# Reshaping a minibinder against a Bacteroidota aldolase/epimerase domain

The starting design is a 69-residue minibinder that meets its target with two helices and the loop between them. The target is a dihydroneopterin aldolase/epimerase domain-containing protein from Bacteroidota. All structures and binding effects described here come from computation, not measurement.

Target sequence: MLTVSLHGIRVVAPIGMYAIEKTEPNTFETDVDVWVRTEAGSAWPFIDYAIINRIVADAFTPDKETLEELVQQIHAAIKSAFADAEKIKVCIRKLHPRLDTPAAYSQVCWEG

Starting binder sequence: NRPEEEYRELVRAWAFRTLKRNPELREPELFERFLEVFREYGLQWGDRQGLSEEEAEEIIAEIVEELRQ

The predicted pose of the binder on its target:
Amino acid sequence: MLTVSLHGIRVVAPIGMYAIEKTEPNTFETDVDVWVRTEAGSAWPFIDYAIINRIVADAFTPDKETLEELVQQIHAAIKSAFADAEKIKVCIRKLHPRLDTPAAYSQVCWEG
Amino acid sequence: NRPEEEYRELVRAWAFRTLKRNPELREPELFERFLEVFREYGLQWGDRQGLSEEEAEEIIAEIVEELRQ
Repeated sequence: MLTVSLHGIRVVAPIGMYAIEKTEPNTFETDVDVWVRTEAGSAWPFIDYAIINRIVADAFTPDKETLEELVQQIHAAIKSAFADAEKIKVCIRKLHPRLDTPAAYSQVCWEG
Repeated sequence: NRPEEEYRELVRAWAFRTLKRNPELREPELFERFLEVFREYGLQWGDRQGLSEEEAEEIIAEIVEELRQ
């Protein structure tokens, strides 16, 4: 089974629930993995990671409020673009979340 | 045409909703910082919708004027 991936897709956006996030936008990193079944004699790879990059970048629109929304919508868009995919995994990390104890990131993933 | 109207509605809704949910952003210093973020990301969102920079800037300026009232 072939896996095509694009990881570490960085987007800065004013997405989140707090006022500070609207004056100091958050940095997000997205990983996408796409699994496709390949058979002997199969043609060249048909999963274009440039398309993955565009889908992820385009998802960070003003109507998004949570990572849960984003991962689900990105997953659906990737599935629509590559309908023959066996499995798709999308992870989004909010870097340096504003927590009392420092953490490198918080993460939500959607796999299916 | 439709992309421009969709863009306008999305960014206006975002700006007004943000200020309604976060009234502290009306403080003068925070408000100007918020408007800077709105202009920057409004331009990025407009570019992704296929709007020229001029088209997006005009729409953003109209909304900023509304927000200041």

The binder lies across two stretches of the target, Val12 to Pro25 and Ala57 to Glu65. Its Trp14 and Trp45 bridge target Pro14 and Pro62, while its Val37 and Tyr41 cover Pro14 and Pro25. Binder Arg17 and Arg21 form salt bridges with target Glu65, and the connecting loop rests on target Ala19. Each step is compared with the baseline, the best design so far.

## Step 1: Position 34

Changing binder phenylalanine 34 to glutamine decreases predicted affinity. The original ring, on the second helix, only grazes target Lys22 and Thr23, yet the variant has no reliable bound pose. Such marginal contacts do not explain the loss; the ring may help support the binder's own fold.

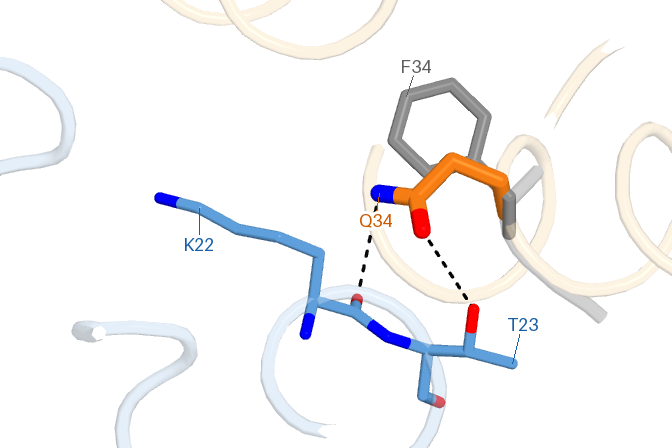
Phenylalanine 34 to glutamine, with the old side chain in gray, the new one in orange, and target Lys22 and Thr23 in blue. Each close-up shows one of several predicted models, with close polar atoms joined by dashes; a bond that most other predictions lack is treated as absent in the text.

## Step 2: Positions 25, 34 and 41

Leucine 25 goes to arginine, phenylalanine 34 to leucine and tyrosine 41 to phenylalanine, and predicted affinity decreases. In the baseline, binder Leu25 lies against target Ala19 and Lys22, while Tyr41 covers target Val12, Ala13, Pro14 and Pro25. The variant cannot be placed with confidence. Arginine might be repelled by Lys22, but the three effects cannot be separated here.

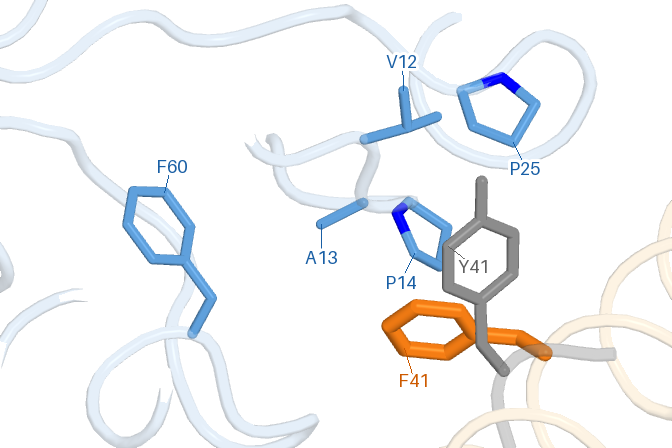
Tyrosine 41 to phenylalanine beside target Val12, Ala13, Pro14, Pro25 and Phe60.

## Step 3: Positions 17, 37 and 41

Changing arginine 17 to histidine, valine 37 to glutamine and tyrosine 41 to methionine sharply decreases predicted affinity. No dependable pose emerges. Histidine, shorter and mostly neutral, probably cannot replace arginine's salt bridge to target Glu65, and glutamine brings a polar amide to where valine met target Pro14 and Pro25.

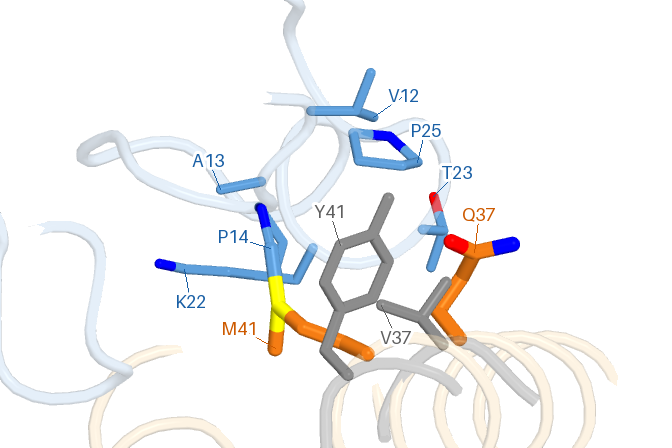
Valine 37 to glutamine and tyrosine 41 to methionine near target Val12, Pro14, Lys22 and Pro25.

## Step 4: Positions 25, 37 and 41

With leucine 25 changed to proline, valine 37 to phenylalanine and tyrosine 41 to valine, predicted affinity decreases greatly. The binder's placement becomes uncertain. Large and small side chains trade places over target Pro14 and Pro25, so hydrophobic character may be insufficient without matching shape. Proline could also distort the binder's loop.

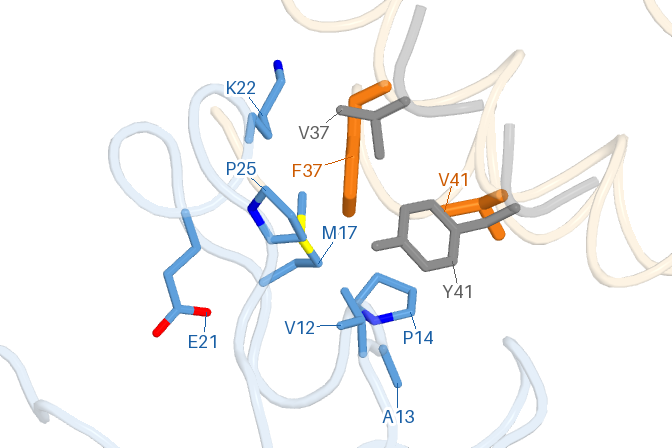
Valine 37 to phenylalanine and tyrosine 41 to valine near target Pro14, Met17, Lys22 and Pro25.

## Step 5: Position 14

The single change of tryptophan 14 to isoleucine decreases predicted affinity. From the first helix, tryptophan's broad ring system reaches both target Pro14 and Pro62. The variant lacks a convincing pose, plausibly because a short, branched side chain offers no flat face for proline rings to stack against.

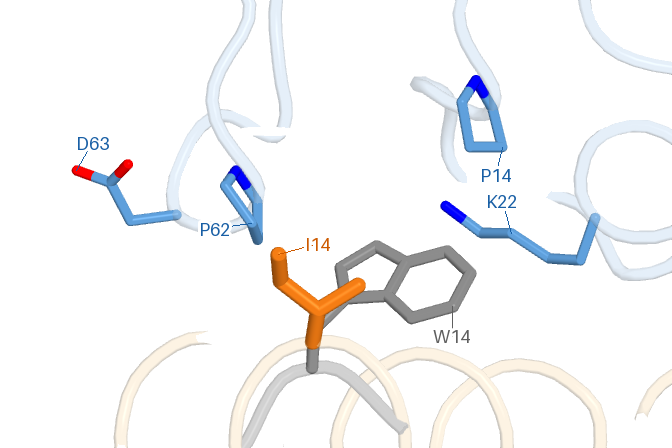
Tryptophan 14 to isoleucine, laid onto the earlier pose, with target Pro14, Lys22, Pro62 and Asp63.

## Step 6: Position 41

When tyrosine 41 alone changes to isoleucine, predicted affinity decreases. Tyrosine spans the target surface from Val12 to Pro14 and across to Pro25, whereas isoleucine's contacts cannot be assigned reliably. This patch seems to need the reach or flatness of a ring.

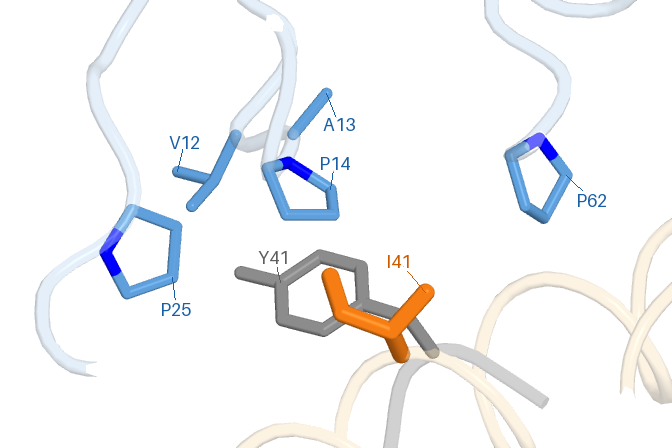
Tyrosine 41 to isoleucine among target Val12, Ala13, Pro14, Pro25 and Pro62.

## Step 7: Positions 17, 18 and 48

Arginine 17 and threonine 18 both change to asparagine, and arginine 48 to tyrosine, giving a large decrease in predicted affinity. In the baseline, Arg17 holds target Glu65 and the Pro62 backbone, Thr18 touches target Lys22, and Arg48 hydrogen-bonds to the target backbone at Ala57 and Phe60. The new pose is unresolved; losing both arginines probably removes polar anchors from both helices.

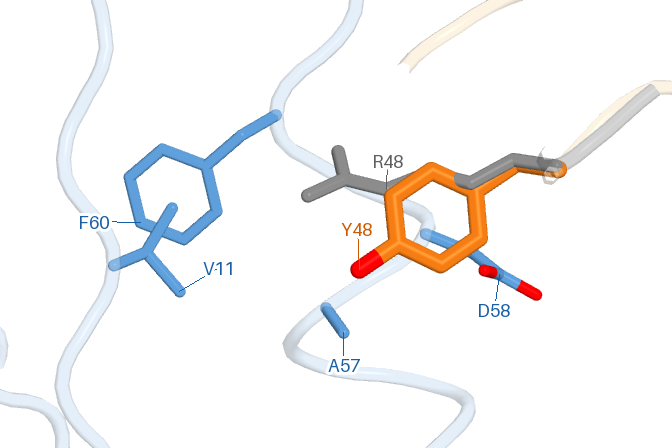
Arginine 48 to tyrosine, laid onto the earlier pose, with target Val11, Ala57, Asp58 and Phe60.

## Step 8: Positions 18, 41 and 44

This step changes threonine 18 to valine, and both tyrosine 41 and glutamine 44 to isoleucine. Predicted affinity decreases, so the starting design remains the baseline. Binder Gln44 only skims target Val12. With no trustworthy pose for the variant, extra hydrophobic surface at 18 and 44 appears unable to offset the ring lost at 41.

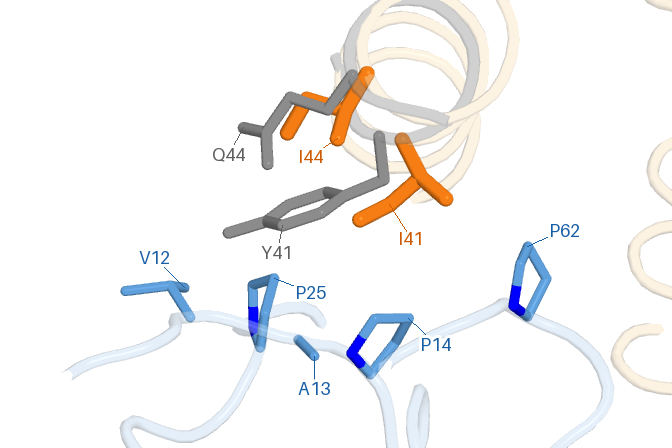
Tyrosine 41 and glutamine 44 each changed to isoleucine, near target Val12, Ala13, Pro14 and Pro25.

## Step 9: Positions 14, 17 and 45

Tryptophan 14, arginine 17 and tryptophan 45 all change to tyrosine. Predicted affinity increases, and this design becomes the baseline.

Binder Tyr14 keeps target Pro62 but releases Pro14, and Tyr17 replaces the salt bridge to target Glu65 with a hydrogen bond. Tyr45 lies on target Thr61 and Pro62, giving up Pro14 and a backbone bond to Phe60. The unchanged binder Tyr41 leaves target Val12 and Pro25 for Pro62 and a bond to the Thr61 backbone, while binder Arg33 loses its bond to target Thr23. The smaller rings may let the binder settle around Pro62, though no single change can be credited.

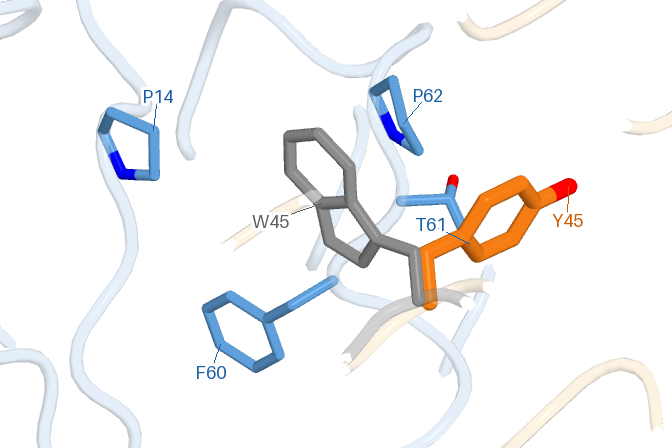
Tryptophan 45 to tyrosine beside target Pro14, Phe60, Thr61 and Pro62.

## Step 10: Positions 17, 18 and 22

Changing tyrosine 17 back to arginine, threonine 18 to asparagine and asparagine 22 to phenylalanine increases predicted affinity. All three are carried forward.

In the binder's loop, Asn22 reached only target Ala19; Phe22 trades that backbone hydrogen bond for packing across Met17, Tyr18, Ala19 and Lys22. Arg17 recovers its salt bridge to target Glu65 and its bond to the Pro62 backbone, Asn18 stays against target Lys22, and Arg33 regains its bond to target Thr23. Broader nonpolar burial and restored charge pairing probably both help.

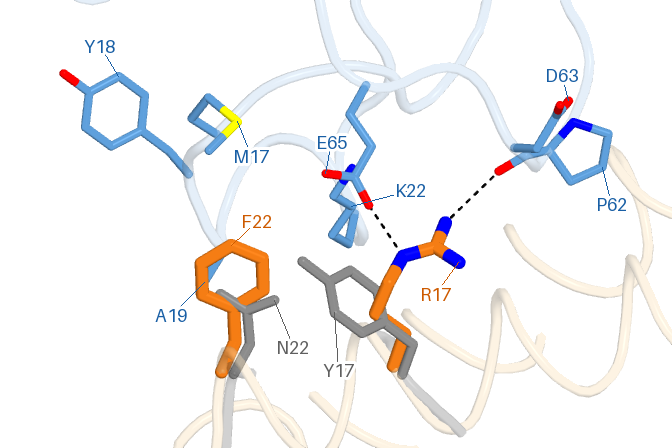
Asparagine 22 to phenylalanine and tyrosine 17 to arginine, with target Met17, Tyr18, Ala19, Lys22, Pro62 and Glu65.

## Step 11: Positions 17, 41 and 45

Arginine 17 goes to glutamate, tyrosine 41 to glycine and tyrosine 45 to arginine, and predicted affinity decreases steeply. Glu17 loses the salt bridge to target Glu65, whose charge it now shares. Gly41 merely brushes target Val12, and the binder shifts, with its Val37 leaving target Pro14. Arg45 finds the target backbone at Ala57 and Phe60, apparently too little compensation for the missing rings and charge pair.

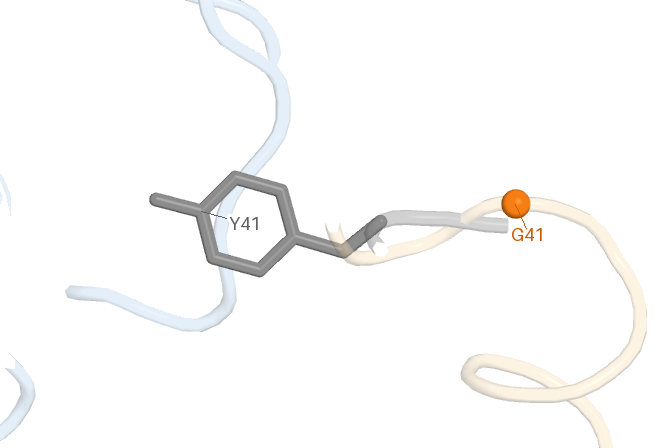
Tyrosine 41 to glycine, with the old binder laid onto the new pose and no target residue close enough to draw.

## Step 12: Positions 17, 21 and 34

Changing arginine 17 to asparagine, arginine 21 to lysine and phenylalanine 34 to isoleucine greatly decreases predicted affinity. Lys21 preserves a salt bridge to target Glu65, but Asn17 makes no lasting target contact, and position 34 moves from target Lys22 to Thr23. The shortened reach at 17 and the lost ring at 34 are both plausible causes.

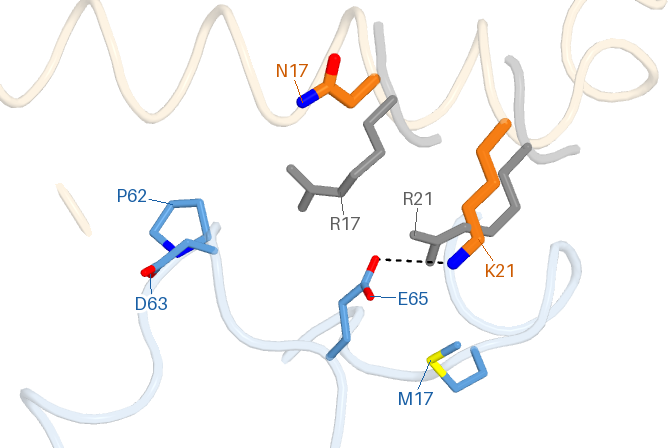
Arginine 21 to lysine and arginine 17 to asparagine near target Met17, Pro62, Asp63 and Glu65.

## Step 13: Position 37

On its own, valine 37 to glutamate produces a large decrease in predicted affinity. Valine nestles among target Pro14, Thr23 and Pro25, and the variant has no credible bound arrangement. Burying a carboxylate against prolines would strip away its water without supplying a partner, a likely reason for the loss.

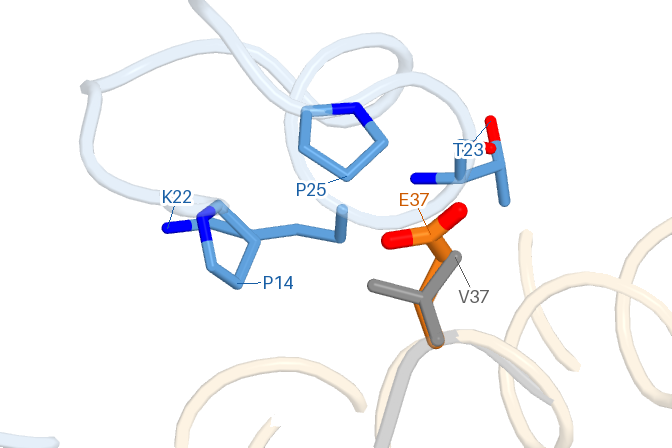
Valine 37 to glutamate, laid onto the earlier pose, with target Pro14, Lys22, Thr23 and Pro25.

## Step 14: Position 34

Phenylalanine 34 changes to tyrosine, and predicted affinity decreases sharply. Either ring touches target Lys22, although binder Leu25 now loses target Ala19 and Tyr41 stops packing against target Thr61. These modest differences hardly explain so large an effect. Perhaps the added hydroxyl lacks room or a hydrogen-bond partner.

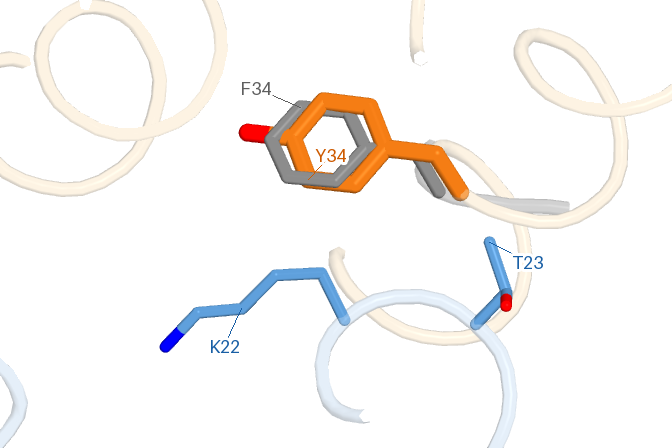
Phenylalanine 34 to tyrosine beside target Lys22 and Thr23.

## Step 15: Position 41

Changing only tyrosine 41 to phenylalanine increases predicted affinity, making this the new baseline. Without its hydroxyl, the ring gives up backbone bonds to target Phe60 and Thr61, keeps its packing on Pro14, Thr61 and Pro62, and exchanges Ala13 for Ile15. Binder Tyr14 also gains a hydrogen bond to the target's Pro14 backbone.

The hydroxyl's bonds may not have repaid the cost of burying it. The same change was part of the decrease in step 2, which suggests that its companions or the earlier surroundings were responsible there.

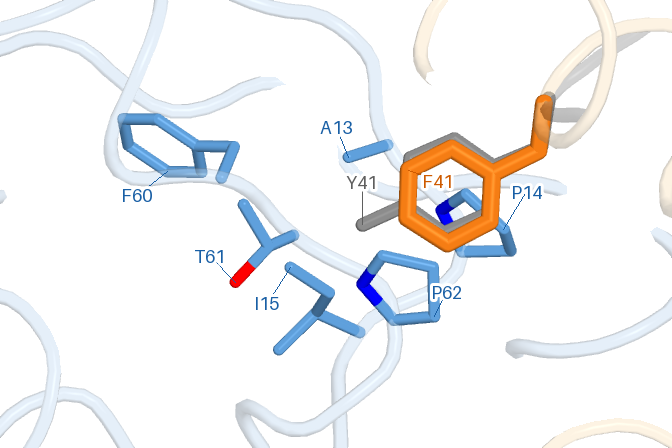
Tyrosine 41 to phenylalanine among target Ala13, Pro14, Ile15, Phe60, Thr61 and Pro62.

## Step 16: Positions 22, 37 and 45

With phenylalanine 22 changed to asparagine, valine 37 to threonine and tyrosine 45 to tryptophan, predicted affinity decreases. Asn22 bonds to the target backbone at Met17 and Ala19 but covers less surface, and Thr37 loses target Pro14 and Thr23. Trp45 adds target Pro14 and a bond to the Phe60 backbone, while binder Phe41 loses Ile15, Thr61 and Pro62. The new hydrogen bonds seem not to make up for the lost packing.

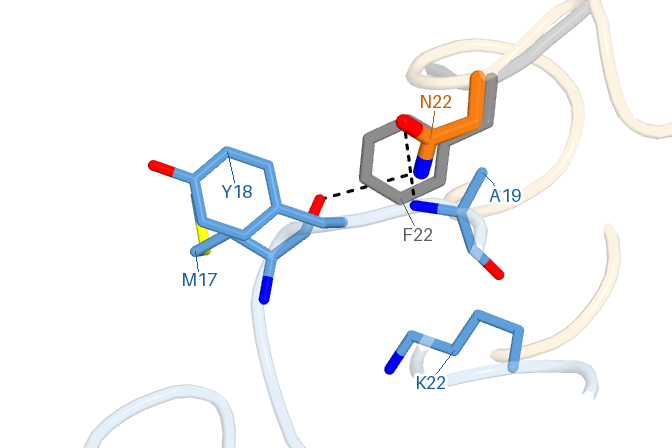
Phenylalanine 22 to asparagine beside target Met17, Tyr18, Ala19 and Lys22.

## Step 17: Positions 14, 18 and 22

Tyrosine 14 to tryptophan, asparagine 18 to methionine and phenylalanine 22 to asparagine together cause a steep decrease in predicted affinity. Trp14 touches target Pro14 and Pro62, with its backbone bond now going to Pro62, and Met18 still meets target Lys22. Asn22 retains only target Ala19, and binder Phe41 loses Ile15. As in step 16, reduced packing at 22 and 41 is a reasonable suspect.

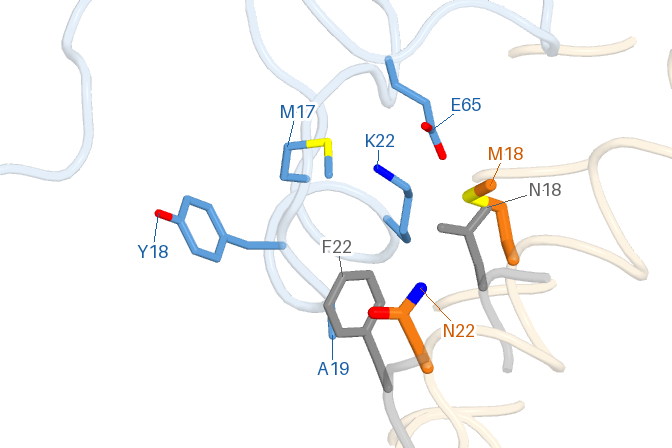
Phenylalanine 22 to asparagine and asparagine 18 to methionine, with target Met17, Tyr18, Ala19, Lys22 and Glu65.

## Step 18: Positions 10, 18 and 37

Leucine 10 changes to tyrosine, asparagine 18 to glutamate and valine 37 to aspartate. Predicted affinity decreases greatly. In the baseline, Leu10 rests on target Asp63 and Asn18 on target Lys22; the variant's pose is too uncertain to compare. An acid at 37, facing target Pro14 and Pro25, echoes step 13 and may account for much of the loss.

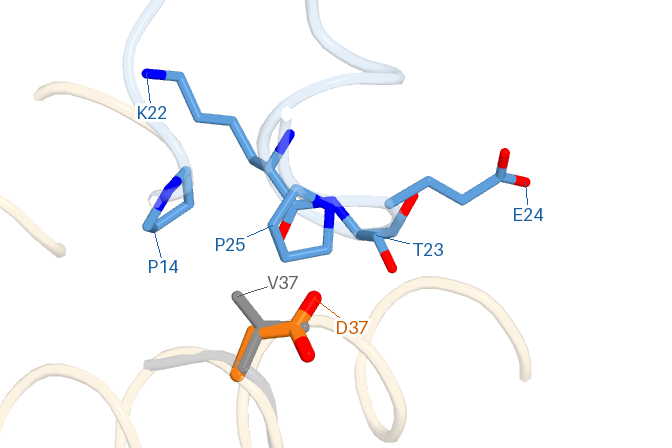
Valine 37 to aspartate, laid onto the earlier pose, with target Pro14, Lys22, Thr23, Glu24 and Pro25.

## The resulting design and what the target wants

The best design is the baseline from step 15, with predicted affinity far above that of the start and a confidently modelled interface. It carries Tyr14 and Tyr45 from step 9, Asn18 and Phe22 from step 10, and Phe41 from step 15, with the original Arg17 restored.

Final binder sequence: NRPEEEYRELVRAYAFRNLKRFPELREPELFERFLEVFREFGLQYGDRQGLSEEEAEEIIAEIVEELRQ

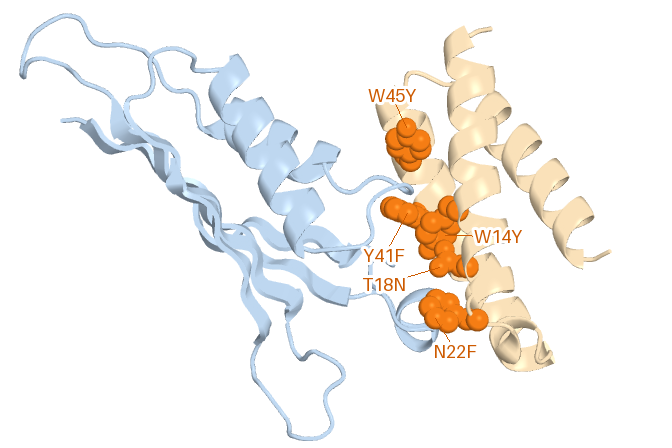
The whole final complex, with the target in pale blue, the binder in pale orange and side chains that differ from the start as orange spheres.

The predictions favor aromatic rings around target Pro14 and Pro62: phenylalanine at binder position 41, supported by an isolated change, and tyrosines at 14 and 45, supported only in combination. Also in combination, they favor phenylalanine at 22, spread over target Met17, Tyr18, Ala19 and Lys22. Valine suits position 37 and phenylalanine position 34. Around this core, the best design keeps arginines at 17 and 21 paired with target Glu65, and at 33 and 48 bonded to the target backbone.

The predictions argue against an acid at 37, glutamine or tyrosine at 34, and giving up the rings at 14 or 41. On this proline-rich surface, they generally disfavor trading well-fitted nonpolar packing for extra hydrogen bonds.